The target is a universal stress protein from Pseudomonadota. Its binding site combines a helical face with a neighbouring stretch of β-strand and the loops around the two ends of the chain, and offers nonpolar side chains, charged groups and exposed backbone.

The target sequence is MLKHILLATDGSTASDHAAALAVDLARSMGAKLTSLYAVDPYPYLAVGEMSTEGVQYYMAAAQQEAAAAHAKVQALCNQGSTVVLQTIVVEDRAVSKAIVENAHSEGADMIVIGSHGRTGIAKLMLGSITTKVLAESTLPVLVAR

The starting design, a 75-residue minibinder, is GKRRRERGGIVLSEEEEEFIEELIELFKELKELAEKGDKEKALKLAKKKFEKFKDHIIWPDDAVEKLVDAMFEDN

Folding the sequences together gives this model.
Amino acid sequence: MLKHILLATDGSTASDHAAALAVDLARSMGAKLTSLYAVDPYPYLAVGEMSTEGVQYYMAAAQQEAAAAHAKVQALCNQGSTVVLQTIVVEDRAVSKAIVENAHSEGADMIVIGSHGRTGIAKLMLGSITTKVLAESTLPVLVAR
Amino acid sequence: GKRRRERGGIVLSEEEEEFIEELIELFKELKELAEKGDKEKALKLAKKKFEKFKDHIIWPDDAVEKLVDAMFEDN
């Protein structure tokens, strides 16, 4: 029985459809929802060496983006019958493993994820994280386009 | 009129809302079939409906079977 859904979100418009789908499914099935936001440490490396203040600024911005993404999910959860929501923020270069491992440790029985992330890849293409989640998950994975 | 944005939110097209309603109906039907123990019908229905929905969701090769198995294992 579907009792607990894990949603992976990056707060982009591309992930908004995944969020709407996950929330509405959780509501109709009486399941709780965990929303996971992954912070990508790769942008550190791409911008080169930074001062301590530069790193703190980057991490503060990432936390604000995570809070904004989860706020959108919370707003959906509060419409109509309330969906119980838990939010998680992770920093990990192995984002697909973090998604799968958190789905198991939280006791989720299904993963919902968007077909691509913030780069705006065409709907017909899967993002690299989504492809890895599909390959690594033992749970059912629903990919929202 | 409806109140949909008390704290900001996600706006869906009418087509996206209709798709989500159809997907929810599918999951309700799968749940009913699981309660009756009719795994063969559940698998057939899920495969047919997920193929119909391919413009809105992507199927992993074994996701339908994993979903149906999970529904039949949880009492």

All structures here are generated by a model, and every effect on binding is a prediction calculated from those interfaces, with nothing measured.

At the outset, the binder's second helix lies across target H17, A20, L21, D24, L25, S28 and M29. A binder loop pairs with the backbone of target V143 and R145, and the fourth helix runs past target P140 toward M1. Each design is made from, and compared with, the running best, which is initially the starting design.

The first design, I10->V/K66->R, scores below the start. Binder I10 originally reaches from a loop to target D16, K72 and L76, while K66, in the fourth helix, hydrogen-bonds to the backbone of target S137 and lies against T138 and P140. Both mutations are conservative, yet the model can no longer place the binder reliably, so neither can be singled out.

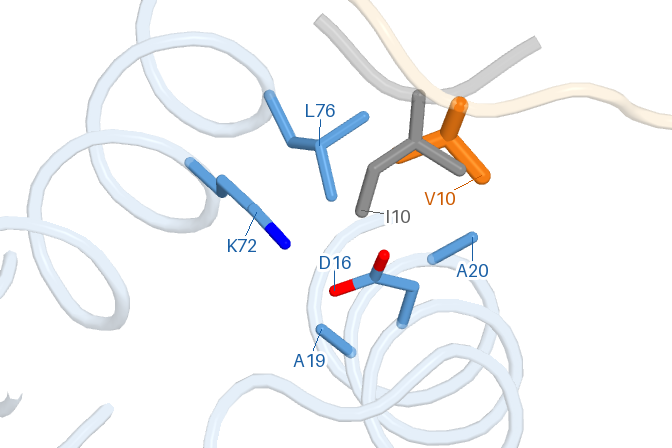
I10->V is shown with target D16, A20, K72 and L76, with the old side chain in gray, the new one in orange and target residues in blue. Throughout, dashed lines are the polar contacts of just the one model drawn; a bond that most other predictions lack is treated as absent in the text.

I20->V/K28->Y, in the second helix, is also disfavored by the calculation. Binder I20 rests on target A20, L21 and D24, whereas binder K28 only grazes target S28 and M29. Shortening the first might loosen the packing, and a ring at the second might crowd it, but the variant's placement is too uncertain to tell.

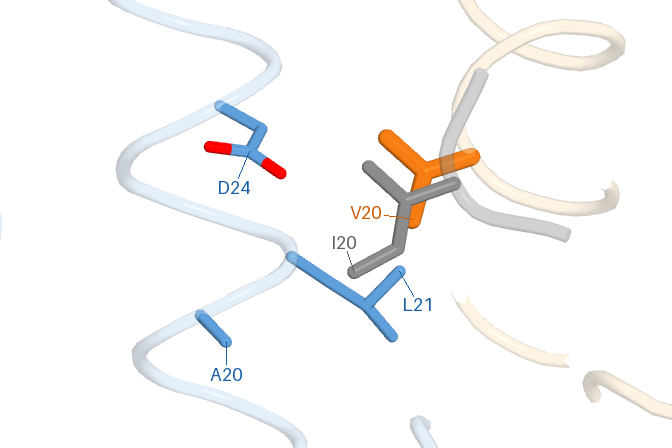
I20->V is shown with target A20, L21 and D24.

R4->F/R7->M is predicted to diminish binding, and again no dependable complex emerges. Neither arginine, both in the binder's first helix, makes a persistent contact with the target at this stage, so the contacts do not explain the result. The loss of positive charge may play a part.

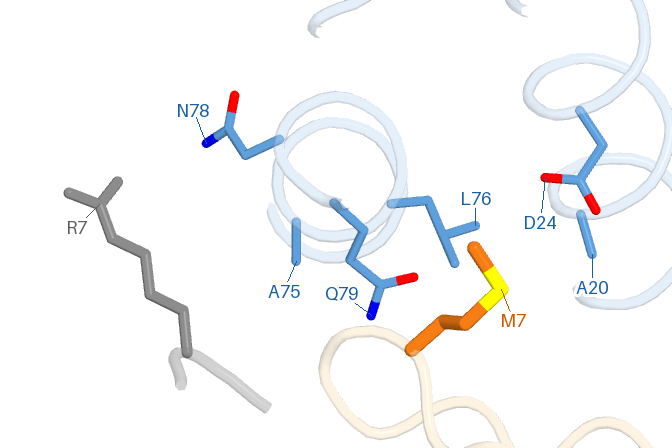
R7->M is overlaid on the earlier design's pose, near target A20, D24, L76 and Q79.

I24->V/A63->S scores about level with the start. The shorter side chain at binder position 24 keeps target S28 and exchanges D24 for M29. In the fourth helix, A63 only brushes target P140 and V141, and serine is just as marginal beside T138. Binder F27 and K31 lose touch with target M110 and M1, respectively, at no evident net cost. The pair is not retained.

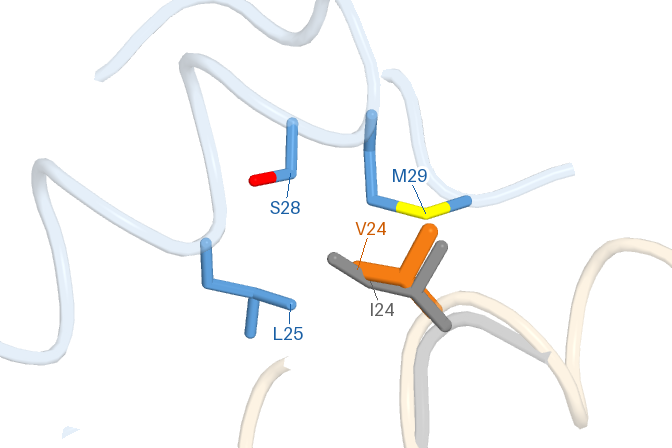
I24->V is shown with target L25, S28 and M29, with the old binder superimposed on the new pose.

E16->A leaves predicted binding essentially unchanged. This glutamate in the binder's second helix lies against target H17 and hydrogen-bonds to it, while alanine hardly reaches it. The bond appears to be worth little, perhaps because water can satisfy both partners. The starting design remains the running best.

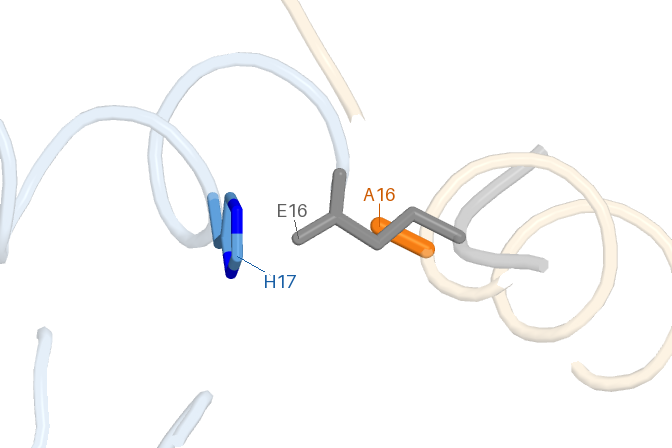
E16->A is shown with target H17.

A70->V is predicted to boost binding greatly. Alanine here, in the binder's fourth helix, offers only a backbone hydrogen bond to target M1. Valine keeps that bond and adds side-chain contact with target L2, D109 and P140, which suggests that its branched, nonpolar group fills space alanine leaves empty. Elsewhere, binder K54 and E73 gain backbone bonds to target R145 and M1, respectively, while the salt bridge from binder D74 to target K3 disappears. This design becomes the running best.

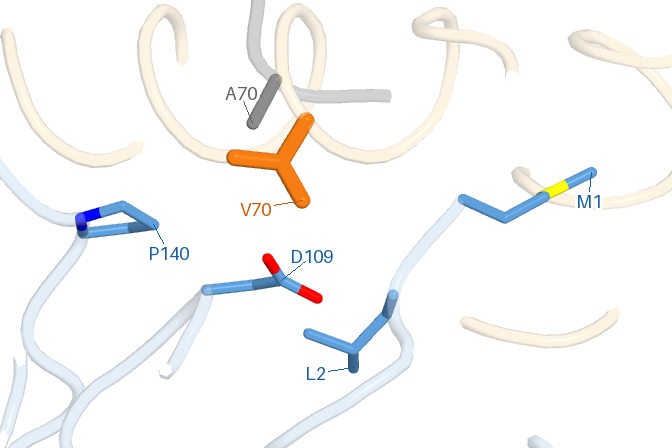
A70->V is shown with target M1, L2, D109 and P140.

I58->E makes no appreciable difference to the calculation and is not adopted. In the binder loop that follows the target strand, isoleucine contacts target L126, V143 and R145. Glutamate gives up L126 but forms a salt bridge with R145, and the backbone bond to V143 survives. A charge pair may be compensating for lost nonpolar contact, or the backbone pairing may simply matter more than the side chain.

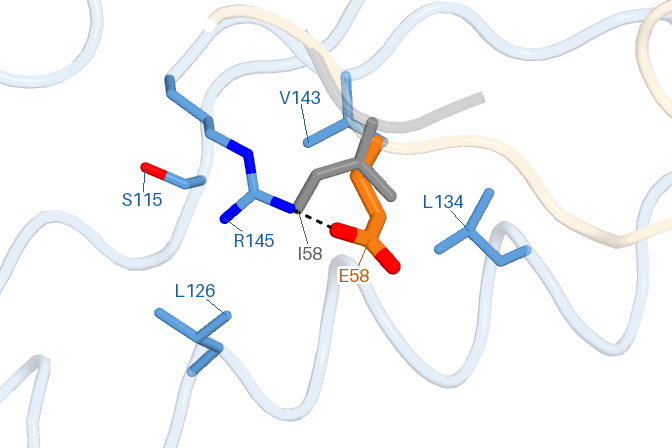
I58->E is shown with target L126, V143 and R145.

M71->S scores far below the running best. Both residues, in the binder's fourth helix, make the same backbone hydrogen bond to target M1, and the only loss is a distant one, between binder K54 and target R145. The contacts therefore explain little of so large a drop. One possibility is that methionine's flexible, nonpolar chain helps seat this helix in a way that a small polar residue cannot.

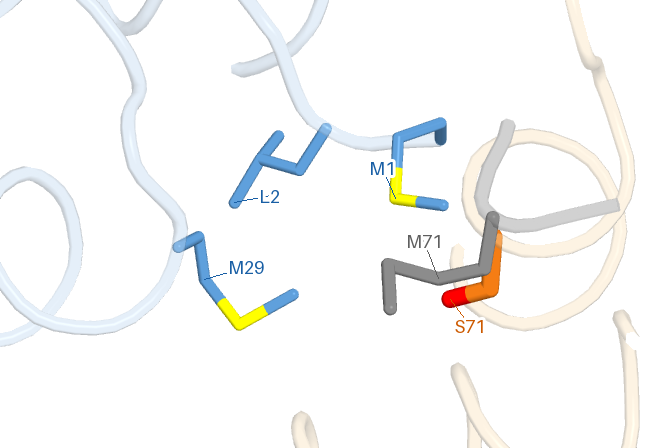
M71->S is shown with target M1, L2 and M29.

The calculation also strongly disfavors E16->L/M71->Y. Binder L16 still leans on target H17. Binder Y71 lies against target M1, but the backbone bonds to M1 from binder positions 71 and 73 are gone, and new contacts, including a bond from binder D74 to M1, do not make up the difference. The mutations are not separated, although the earlier tolerance of alanine at 16 casts suspicion on position 71. If so, bulk alone cannot replace methionine, whose shape may be what matters.

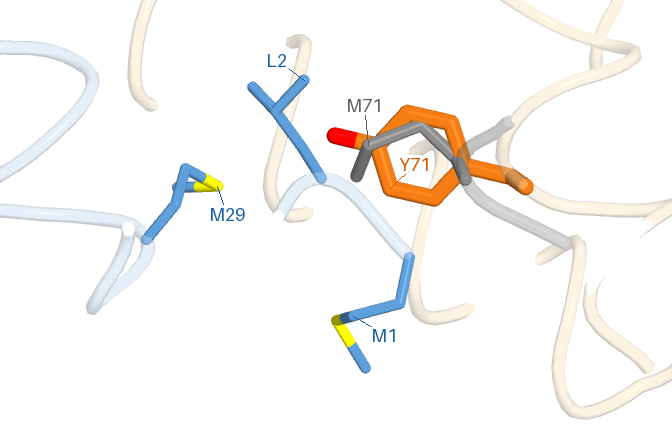
M71->Y is shown with target M1, L2 and M29.

L23->A/A63->P is predicted to diminish binding. Binder L23, in the second helix, meets target L21, which alanine scarcely reaches. Proline at 63 makes no lasting target contact and, lacking an amide hydrogen, could distort the fourth helix. The binder's strand-pairing loop also shifts, with K54 and H56 losing their backbone bonds to target R145, although W59 gains contact with target P140. Either mutation could be responsible.

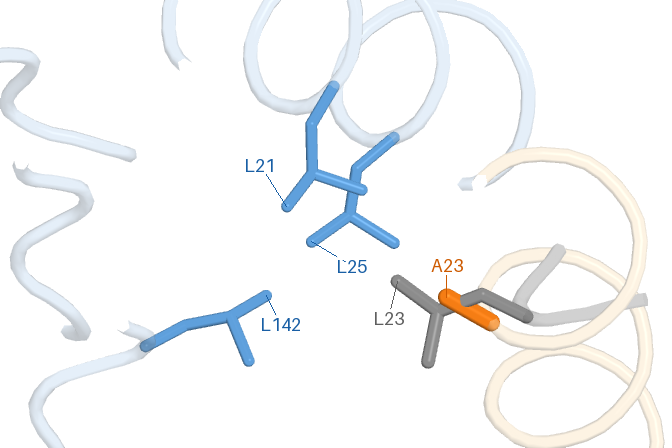
L23->A is shown with target L21, L25 and L142.

L12->I scores on a par with the running best and is not kept. In the loop before the binder's second helix, leucine touches target H17 and A20, and isoleucine retains only A20. Binder F19 meanwhile picks up target L21. Either nonpolar shape seems adequate over this small target side chain.

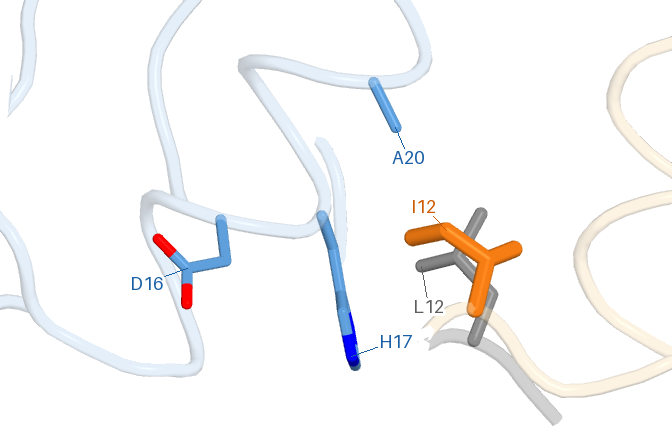
L12->I is shown with target D16, H17 and A20.

N75->D has a similarly neutral predicted effect. The binder's final residue goes from skimming target K3 to forming a salt bridge with it, and binder L23 gains target L25. The charges are complementary, but an ion pair at a mobile chain end may offer little over solvation. The A70->V design remains the running best.

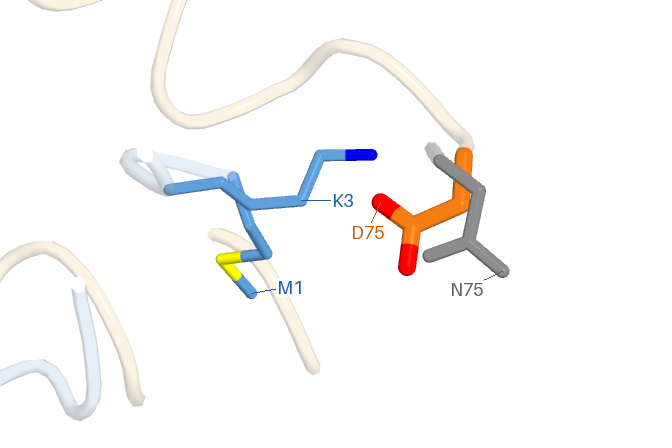
N75->D is shown with target M1 and K3.

A34->P is predicted to diminish binding sharply. Binder A34 has only a glancing contact with target M1, and proline has no stable one, so little is lost directly. More plausibly, proline disturbs the second helix, since contacts rearrange far from the mutation. Binder I10 loses target K72, E16 loses H17, and the salt bridge that R7 makes with target D24 in the running best breaks, while binder L12 moves onto target L21 and D24.

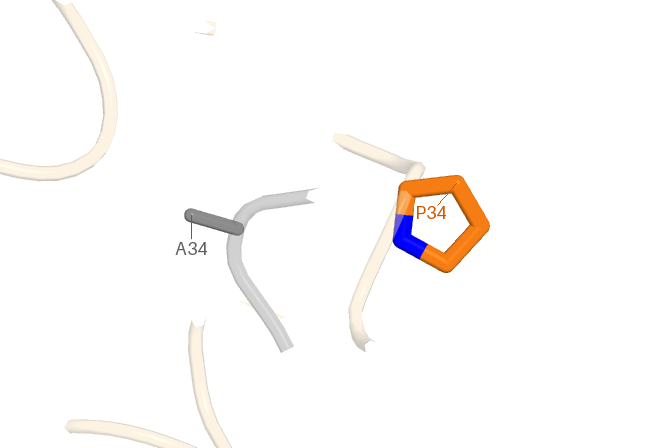
A34->P is shown with the old binder superimposed on the new pose, with no target residue close enough to be drawn.

A63->H is favored by the calculation. Where alanine just approaches target P140 and V141, histidine extends from the binder's fourth helix to lie against L134 and V141 and hydrogen-bond to the backbone of both. Its ring can both donate and accept hydrogen bonds, and probably supplies a reach that serine and proline lack. Binder F19 and L67 also gain contact with target L21 and P140, respectively. The running best now carries H63 and V70.

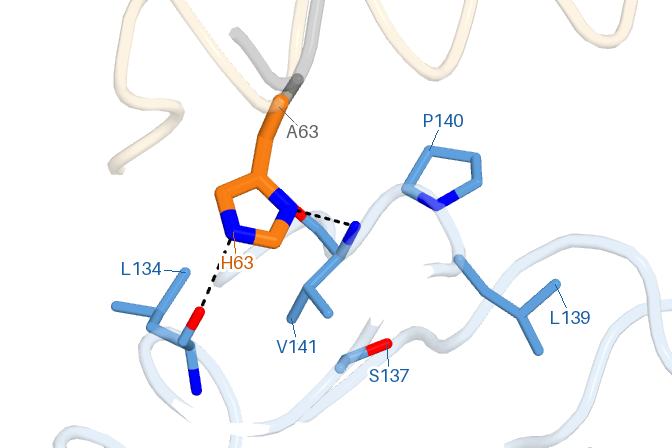
A63->H is shown with target L134, S137, P140 and V141.

L12->Q/H63->Y scores far below that design. Glutamine at binder position 12 largely withdraws from target A20, removing a nonpolar contact that isoleucine preserves. Binder Y63 still meets target L134 and V141 and adds P140, but its backbone partners become L134 and S137, leaving out V141. Binder L67 loses P140. The longer ring may fit less well, or the polar residue at 12 may be costly, and the two effects cannot be disentangled.

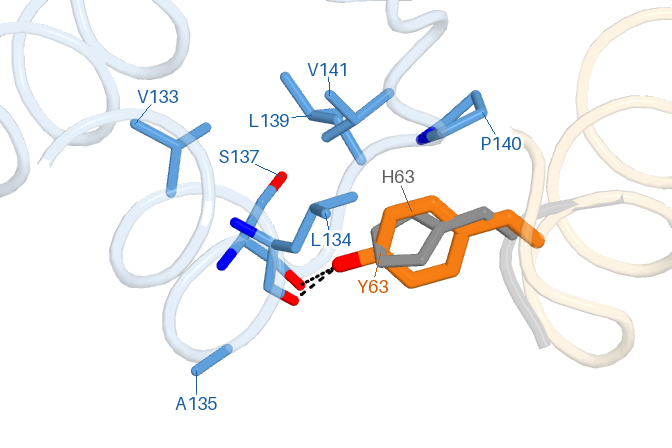
H63->Y is shown with target L134, S137, P140 and V141.

I10->V/W59->M is predicted to boost binding, and both mutations are carried forward. Binder V10 keeps isoleucine's contacts with target D16, K72 and L76. In the strand-pairing loop, W59 contacts target M110, V141 and L142 and bonds to the V141 backbone, whereas methionine rests on just P140 and L142. Binder L12 regains target H17, and F19 loses L21. The contacts give no clear reason for the gain. A flexible side chain may settle more easily beside H63, but neither mutation is tested alone. Valine's acceptance here points to K66->R as the problem in the first design, though the background has since changed.

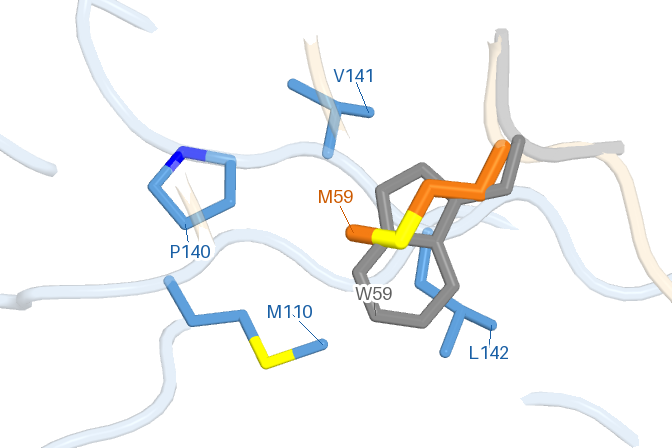
W59->M is shown with target M110, P140, V141 and L142.

F27->M scores much the same as the running best and is not retained. From the binder's second helix, phenylalanine covers a nonpolar patch formed by target L2, L25, M29 and M110. Methionine makes only light contact with L2, L25 and M29, but binder L67 now reaches M110. That adjustment may offset the loss of the ring.

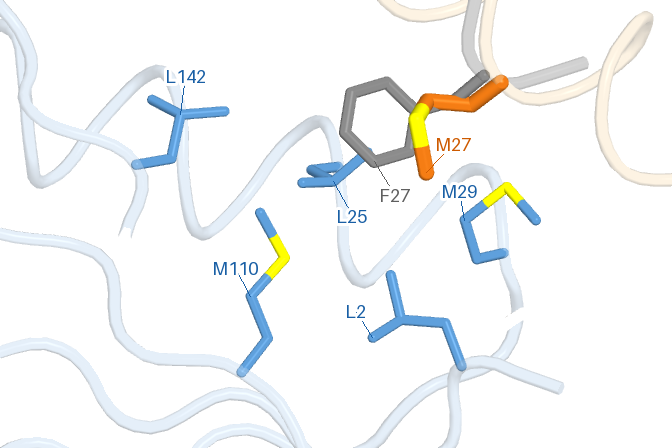
F27->M is shown with target L2, L25, M29 and M110.

The best design overall is thus I10->V/W59->M/A63->H/A70->V. It scores far above the start, and its interface is modelled with confidence.

Its sequence is GKRRRERGGVVLSEEEEEFIEELIELFKELKELAEKGDKEKALKLAKKKFEKFKDHIIMPDDHVEKLVDVMFEDN

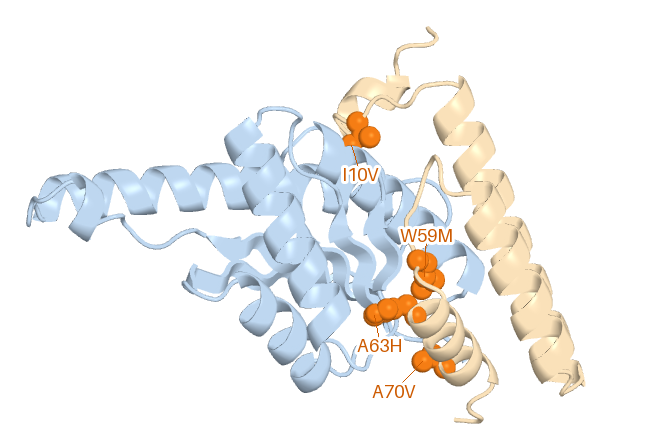
The final complex is shown with the target in pale blue, the binder in pale orange and the side chains that differ from the start as orange spheres.

For this target, the predictions most clearly favor a compact, branched nonpolar residue at binder position 70, against target L2, D109 and P140, and histidine at 63, bridging the backbone of target L134 and V141. They also favor keeping methionine at 71 and, as a pair, valine at 10 with methionine at 59. The rest of the modelled interface relies on nonpolar side chains at binder positions 12, 20, 23, 24 and 27 along the target's helical face, on K66 near target S137, and on backbone pairing with target M1, V143 and R145. Binder positions 16, 58 and 75 are more permissive, and new salt bridges at the last two bring no predicted gain. The calculations argue against proline in the binder's helices, especially at 34, and against serine at 71. Tyrosine at 28, 63 or 71, glutamine at 12, alanine at 23, valine at 20, arginine at 66 and nonpolar replacements for R4 and R7 also warrant caution, although each is disfavored only in combination with another mutation.